# Fitting a helical minibinder to a DUF4430 protein

How do you get a few helices to grip a surface where aromatic rings lie among polar side chains and loops? Covering the rings shields them from water, but any polar group buried along the way needs a new hydrogen-bonding partner. That was the problem facing a 78-residue minibinder against a DUF4430 domain-containing protein from Bacillota.

Target sequence: MKKNILLMGLCAGMILTGCASQSDTDSSVKEVSLDIVVKDEVNDKELFNETLTKEGDIENLYDFLSECDELEIVFEEGSYGAYIDSMLGLKQDFNKGPWWLFSSENNETCKEEGMCPAVQNLEINDGDQFVFSYTNEF

Starting binder: SDDEEKERIIRKLIRKFRLLKEYLEEKGKYEKAADVQDVINALEEMLKNKNYESLATVMKFIFSNSDLQKAIQIFRNQ

Backbone model:
């Protein structure tokens, strides 16, 4: 068992003072992991399918997505809240589509309501999966 | 054509919002149901006048409103 190296580890104070490894994982910062799938249904392509982990004051899907530089999201403000205008360089066209829609098979709020509410009203849990679809079909 | 596609979209939205209005009336939420009817009326005027300039504005209003967005999500593929 290699844990005893730390018990012997006062011998190299500079390595221990390299405490950059000290325990960001022990902070009270919330950490949330979501499985994110992004589909371009117009071109029948899967653009993204990874588990993303983000830290911070994360209460809802909007908070999580705001930390996801990987997804290249552009939010716009509407009369009642923010919506996804662009994702991975694909912009909505409200006149004729395509549009961004999303769903979840395991998020408790989506299941209880039979669909997902808007991102700012959607409480998330560690391990939730969300599928975002760029589509002409609704 | 673009106009035919916009007309198809508008007719789908009207159908979905009529379902939402009925749901809201069944739940006693008549003020919200009246707001949904105002959206339906705006969409019907676009069809009558064949003037789709306001469609993007109405869609932005819908996508920013959780209750209106629900109609799109609940009745997707219907």
């Amino acid at each position: 068992m290699k844990k005893n190296i730390l018990l012997m580890g006062l011998c190299a104070g500079m390595i221990l003072t390299g405490c950059a490894s000290q325990s960001d994982t022990d902070s009270s910062v919330k950490e949330v992991s979501l499985d994110i799938v992004v589909k371009d249904e117009v071109n029948d392509k899967e653009l993204f399918n990874e588990t993303l982990t983000k830290e911070g004051d994360i209460e809802n899907l909007y908070d999580f997505l705001s930390e996801c530089d990987e997804l290249e999201i552009v939010f716009e403000e509407g009369s009642y809240g923010a919506y996804i205008d662009s994702m991975l360089g694909l912009k909505q066209d409200f006149n004729k589509g395509p549009w961004w829609l999303f769903s979840s098979e395991n998020n408790e709020t989506c299941k209880e309501e039979g669909m997902c509410p808007a991102v700012q009203n959607l409480e998330i849990n560690d391990g939730d999966q969300f599928v975002f679809s760029y589509t002409n079909e609704f | 054509s673009d106009d035919e596609e916009k007309e198809r979209i508008i007719r789908k939205l009207i159908r979905k919002f009529r379902l939402l209005k009925e749901y809201l009336e069944e739940k006693g939420k008549y003020e919200k149901a009246a707001d949904v009817q105002d959206v339906i009326n705006a969409l019907e005027e676009m069809l009558k006048n064949k003037n789709y300039e306001s469609l993007a504005t109405v869609m932005k209003f819908i996508f920013s409103n959780s209750d209106l967005q629900k109609a799109i999500q609940i009745f997707r593929n219907q």

All structures and binding effects here were computed, not measured in a laboratory.

At the start, the binder's third helix lay against target Y80, Y83, F94 and W99. Its first helix reached target N95, K96 and F138, and its fourth touched target L101, M115 and F138. A script made each design by changing the best binder so far, called the parent. Every change refers to a binder residue.

## R8S/F61V/F63A/S66V

Binder R8 grazed target N136, F61 rested on target S79 and Y80, F63 sat among target Y83, F94, W99 and L101, and S66 hydrogen-bonded to target N121. With these changes, the binder was expected to bind about as tightly, and the parent stayed.

A63 kept only target F94, V61 and V66 both touched target Y80, and S8 had no lasting partner. The binder also shifted, and new first-helix contacts may have offset the missing rings.

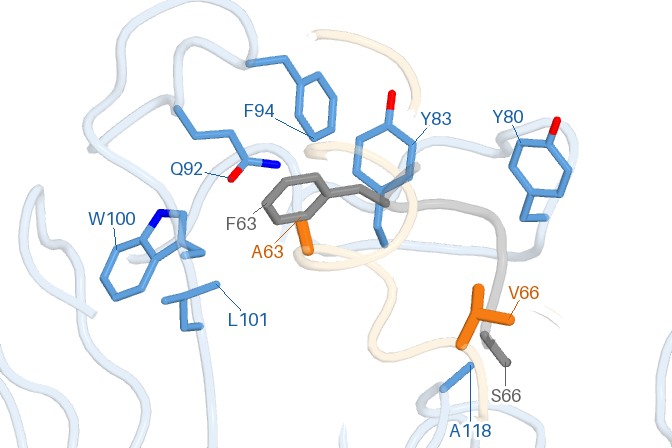
F63A and S66V near target Y80, Y83 and F94, with old side chains in gray, new ones in orange and target residues in blue. Here and below, any dashes link polar atoms that lie close in one sampled model; the text counts only contacts that most of the models share.

## F63Y

This change added a hydroxyl to the binder ring lying against target Y83, F94, W99 and L101. The predicted outcome was a greatly destabilized complex, and the change was dropped.

The variant could not be placed reliably on the target. In this parent, the hydroxyl may have been buried without a suitable partner.

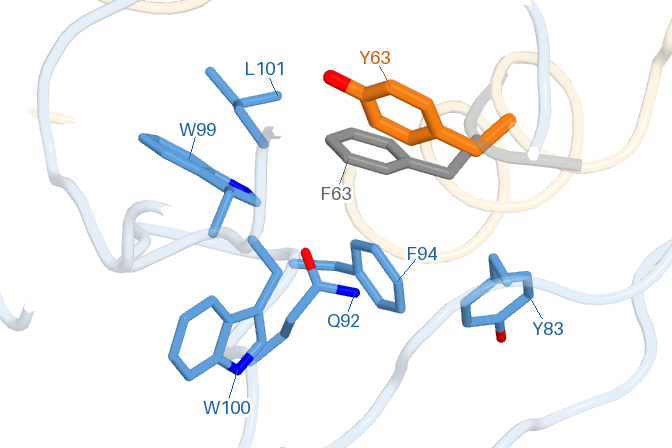
F63Y overlaid on the parent's pose, among target Y83, F94, W99 and L101.

## L68V/R76K/N77S

Binder L68, in the fourth helix, had no stable target contact. In the following loop, R76 formed a salt bridge with target E41 and lay against target L101 and F138, while N77 brushed that same F138. The variant probably bound worse, according to the prediction, and was set aside.

No dependable binding geometry emerged. Lysine keeps arginine's charge but lacks its flat, multiply hydrogen-bonding tip, a possible cost that this design did not isolate.

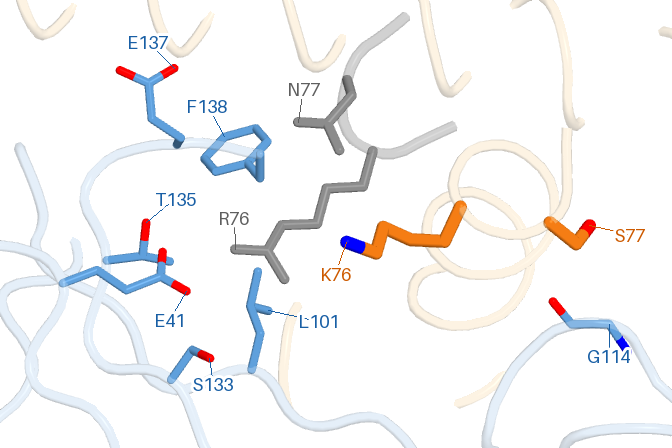
R76K and N77S overlaid on the parent's pose, near target E41, L101 and F138.

## F63L/K70L/R76K

Binder F63 occupied the target's aromatic patch, K70 leaned on target M115, and R76 paired with target E41. In this binder, the three changes reduced predicted binding, so none was kept.

The pose was again uncertain. R76K had now appeared in two weaker designs, but each time its companions could have been responsible.

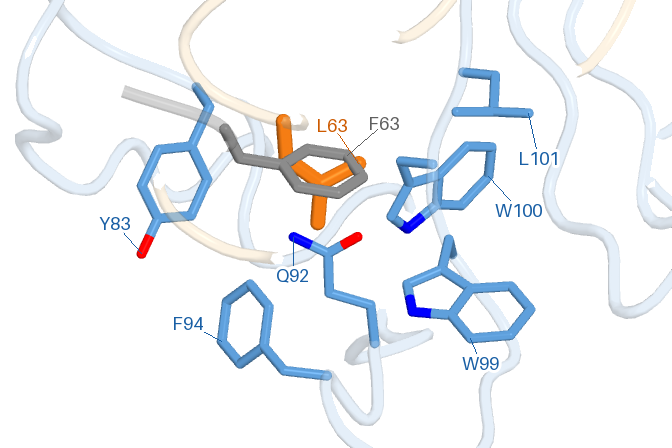
F63L beside target Y83, F94, W99 and L101.

## L55S/K60L/F61N/N65V

Along the binder's third helix, L55 touched target N95, K60 touched target F94, and F61 met target S79 and Y80. Just beyond, N65 also touched target Y80. Here is what the changes did: they sharply lowered predicted affinity. The parent stayed.

There was no trustworthy pose to inspect. Altering four contacts along one stretch may have removed too much support.

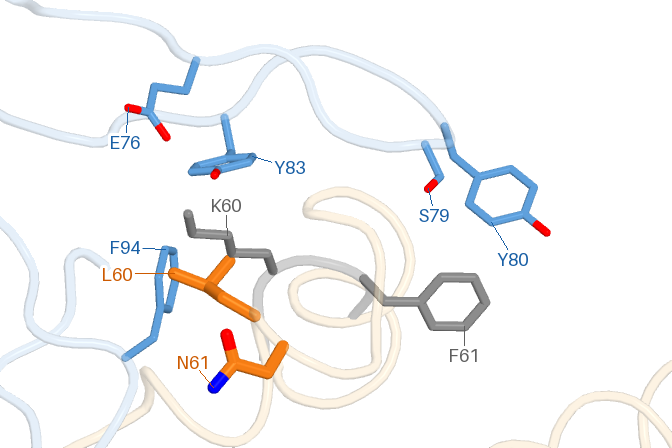
K60L and F61N overlaid on the parent's pose, near target S79, Y80 and F94.

## L55Q/Q73I

Binder L55 rested on target N95, while Q73, in the fourth helix, only skimmed target L101, F102 and M115. Placed in the parent, the pair seemed strongly unfavorable to modelled binding and was discarded.

Without a clear pose, the cause remained open. Position 55 became more polar and position 73 lost its side-chain hydrogen-bonding ability, and either could have mattered.

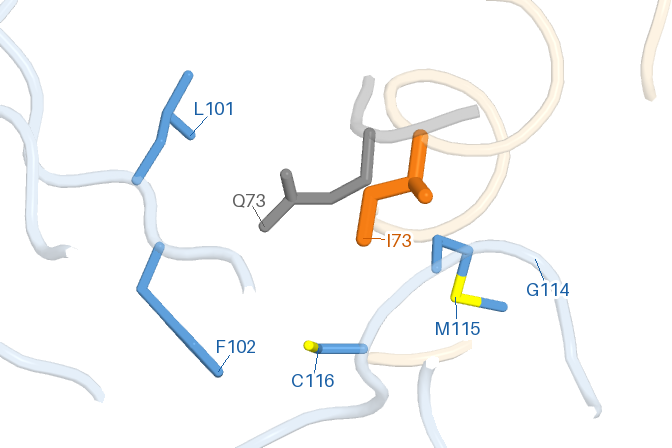
Q73I overlaid on the parent's pose, near target F102, M115 and C116.

## L55I/M59E/N65I

Binder L55 and N65 contacted target N95 and Y80 respectively, and M59 lay across target F94 and W99. With these changes, the binder was expected to bind far less tightly, so the parent remained.

The new contacts could not be established. Burying glutamate against aromatic rings is usually costly, which made M59E a plausible, unproven cause.

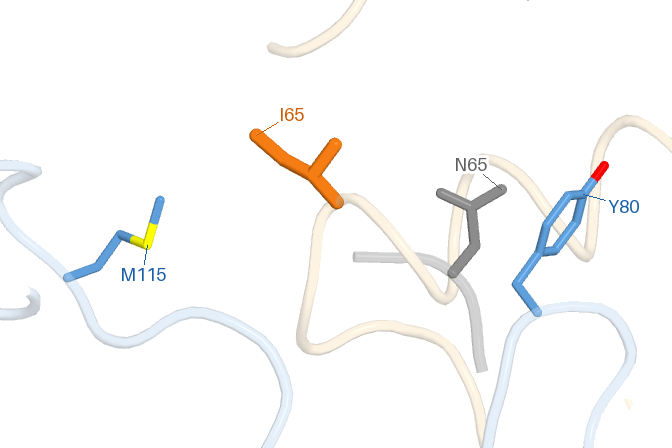
N65I overlaid on the parent's pose, with target Y80 and M115.

## I72L/Q73N

In the binder's fourth helix, I72 sat against target L101 and F138, and Q73 made only glancing contacts. The computed outcome was a much more stable complex, and this design became the parent.

L72 kept the same partners. N73, one carbon shorter than glutamine, hydrogen-bonded to the backbone of target F102 and C116, suggesting that its amide sat at a better distance. Binder L20 also gained contact with target M115, although some other first-helix contacts disappeared. Neither change was tested alone.

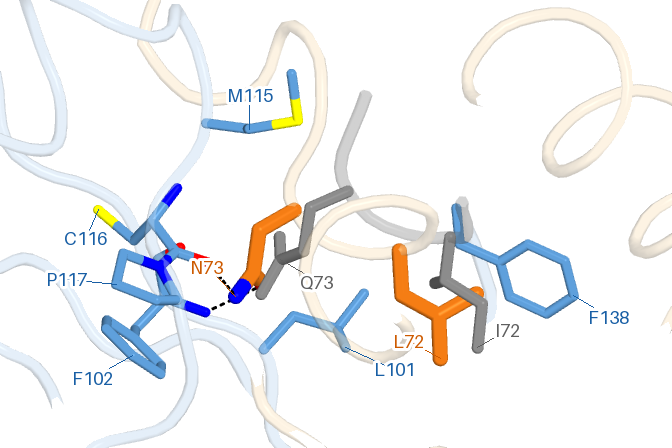
I72L and Q73N among target L101, F102, C116 and F138.

## L24F

Binder L24, in the first helix, had no lasting contact with the target. The L24F variant probably bound better, by the prediction, and was carried forward.

F24 made no steady contact either, so the interface did not explain the gain. The larger ring may have improved packing within the binder.

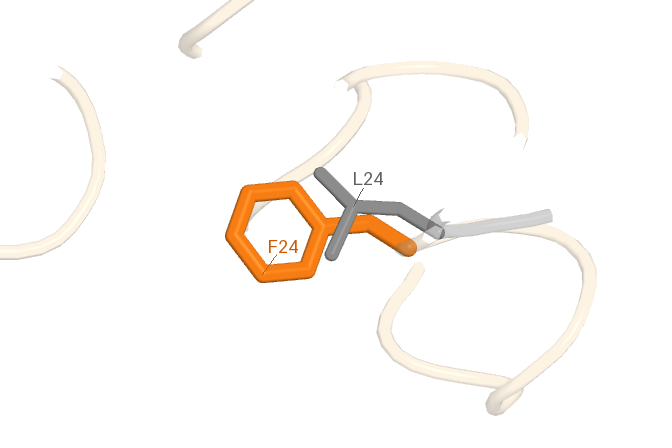
L24F, with no target residue close enough to be drawn.

## Y23F

Next door, binder Y23 lay against target E113 and M115. In this binder, removing its hydroxyl reduced predicted binding, and tyrosine stayed.

F23 touched the same two residues, but elsewhere binder K6 and L55 lost target N95, and binder F61 lost target Y80. The hydroxyl may have helped set the binder's overall position.

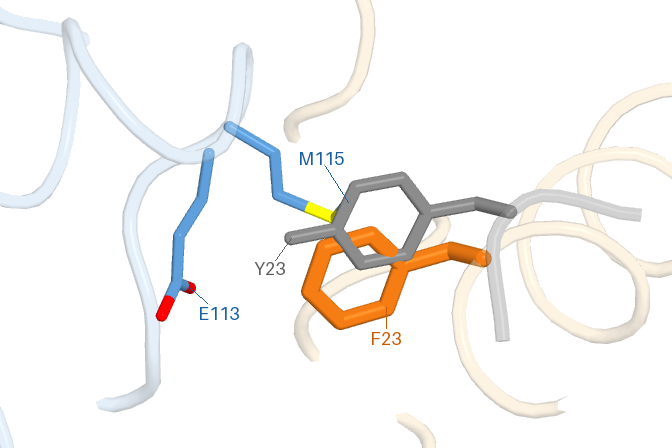
Y23F beside target E113 and M115.

## F61E/F63Y/Q69I

Binder F61 touched target Y80, F63 filled the patch around target Y83 and F94, and Q69 met target A118. Here is what the trio did: it raised predicted affinity, giving a new parent.

E61 hydrogen-bonded to target S79, and I69 covered target P117 and A118. Y63 gave up target W99 and L101 but kept target Y83, Q92 and F94, and it hydrogen-bonded to the backbone of target W100.

F63Y alone had fared very badly in the starting binder. The accompanying or inherited changes may have let its hydroxyl reach a partner, though tyrosine's own contribution remained unknown.

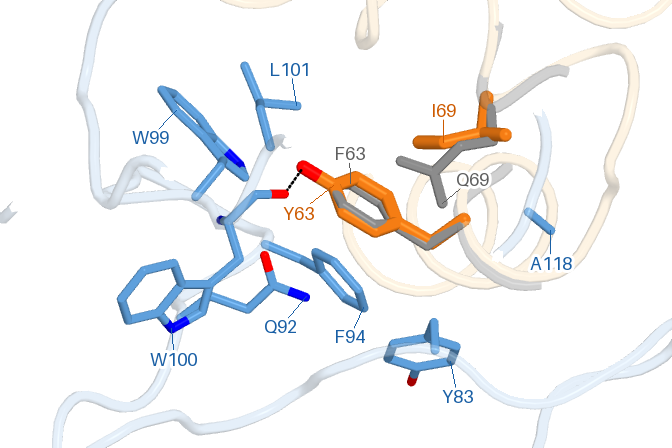
F63Y and Q69I near target Y83, F94, W100 and A118.

## E61F/K70G/L72I

Binder E61 bonded to target S79, and L72 touched target L101 and F138. K70 formed a salt bridge with target E113 while lying on target M115 and P117. In the parent, these changes seemed unfavorable to computed binding and were not adopted.

F61 returned to target Y80, I72 kept leucine's partners, and G70 only grazed target M115 and C116. Losing the hydrogen bond and salt bridge together may have contributed, but no single change could be blamed.

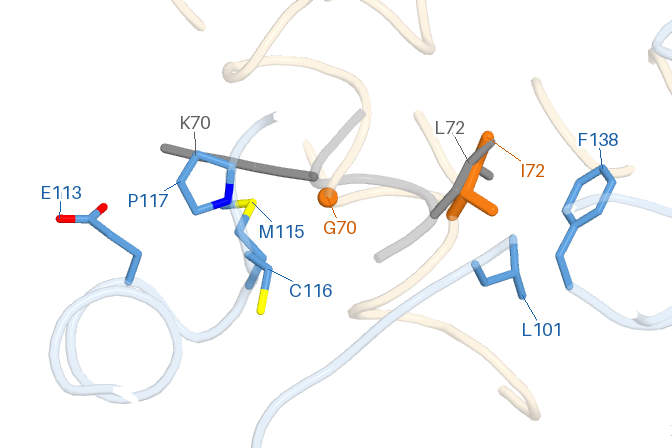
K70G and L72I near target L101, E113, M115 and F138.

## K16T/F75Y/R76A

Binder K16 hydrogen-bonded to the backbone of target F138, and F75 lay on target S104, E105 and G114. R76 engaged target E41 and the backbone of target E137. With all three replaced, the binder was expected to bind about as tightly, and the parent was retained.

T16 hardly reached target F138, but Y75 moved onto it, and A76 settled against target L101, F102 and S103. This repacking may have compensated for the lost polar contacts.

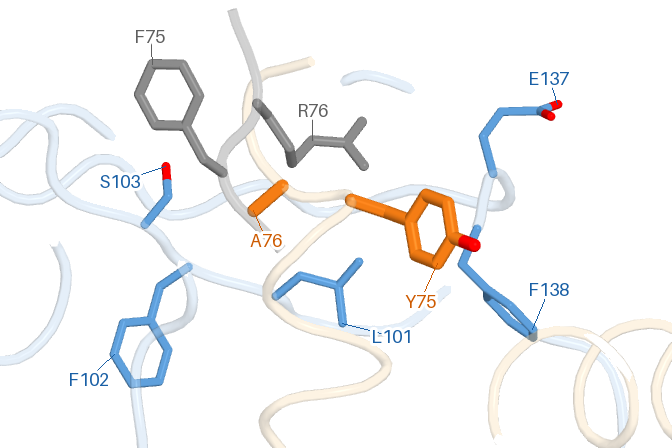
F75Y and R76A near target L101, F102 and F138, with the parent overlaid on the new pose.

## E5R/N41E/K70G/I74K

Binder E5 and N41, in the first and second helices, had no steady target partners. K70 paired with target E113, and both K70 and I74 touched target M115. The predicted outcome was a more stable complex, and all four changes were carried forward.

The binder shifted. R5 hydrogen-bonded to the backbone of target N95 and lay against target K96, while K74 bonded to the backbone of target G114 and still touched target M115. Binder E41 stayed out of the interface, and G70 made only faint contact. The new backbone bonds may have outweighed the lost salt bridge. K70G had now accompanied both a loss and a gain, so its own effect was unclear.

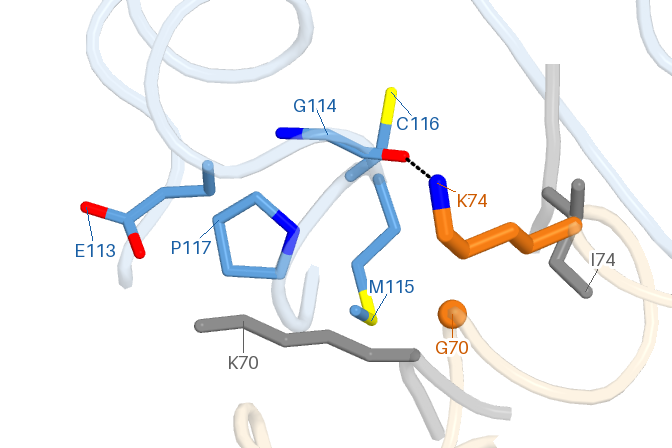
K70G and I74K beside target E113, G114 and M115.

## S66Y/G70P

Binder S66, in the loop before the fourth helix, touched target P117 and hydrogen-bonded to target N121 and the backbone of target A118. G70 skimmed target M115 and C116. The variant probably bound far worse, as modelled, and was dropped.

Y66 rested on target A118 and N121 without either hydrogen bond, and P70 met target C116 and P117. The lost bonds could explain the result, as could proline straining the helix.

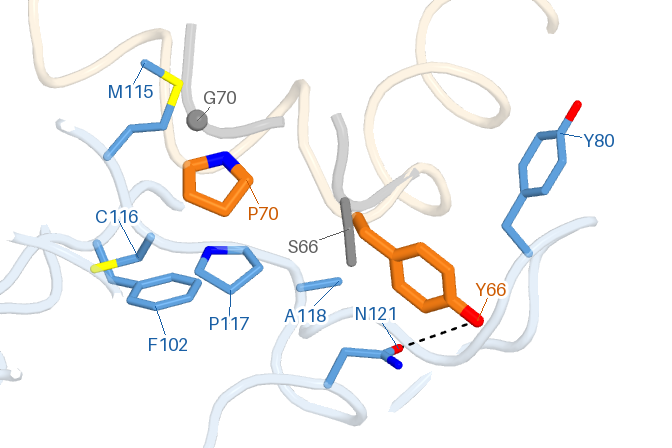
S66Y and G70P near target C116, P117, A118 and N121.

## K29H

Binder K29 sat in a loop without a persistent target contact. In this binder, K29H did not appreciably alter predicted binding, and the parent stayed.

H29 also found no steady partner, consistent with a position outside the interface.

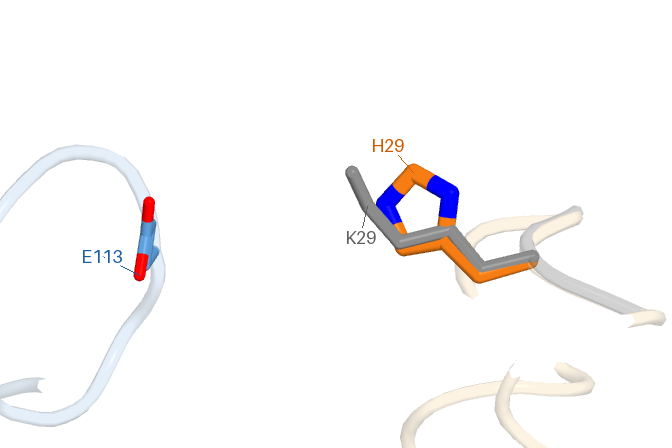
K29H with target E113.

## The resulting binder

The best design was the one produced by E5R/N41E/K70G/I74K, which also inherited I72L/Q73N, L24F and F61E/F63Y/Q69I. It was predicted to bind far better than the start, with a confidently modelled interface.

Final sequence: SDDERKERIIRKLIRKFRLLKEYFEEKGKYEKAADVQDVIEALEEMLKNKNYESLATVMKEIYSNSDLIGALNKFRNQ

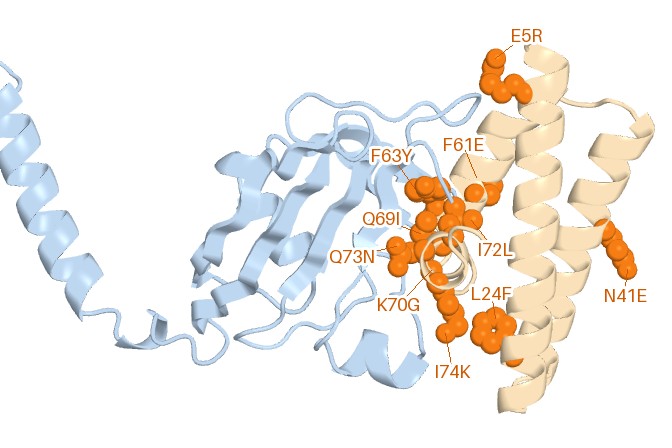
The final complex, with the target in pale blue, the binder in pale orange and side chains that differ from the start as orange spheres.

## What this target wants from a binder

The predictions favored nonpolar cover for the target's aromatic patch, surrounded by hydrogen bonds, many of them to the target's backbone. Binder M59, K60 and Y63 together covered target Y83, F94 and W99. Binder L13 and L72 supplied aliphatic packing against target F138, as I69 did against target A118.

Around that core, the favored designs had small polar residues at binder positions 64 and 66, glutamate at 61 for target S79, and R5, Y23 and K74 reaching the target's backbone. The largest predicted step came from leucine at 72 with asparagine at 73, although in the final model N73 only rested against target F102. Phenylalanine at binder position 24 helped without a steady target contact.

The predictions disfavored removing binder Y23's hydroxyl and combining a bulky residue at 66 with proline at 70. Designs that replaced binder L55 or N65, put a charge at 59 or used lysine at 76 also fared worse, though always alongside other changes. Tyrosine at 63 depended on its setting: it was strongly disfavored alone in the starting binder, yet belonged to a favored combination in which it bonded to the backbone of target W100.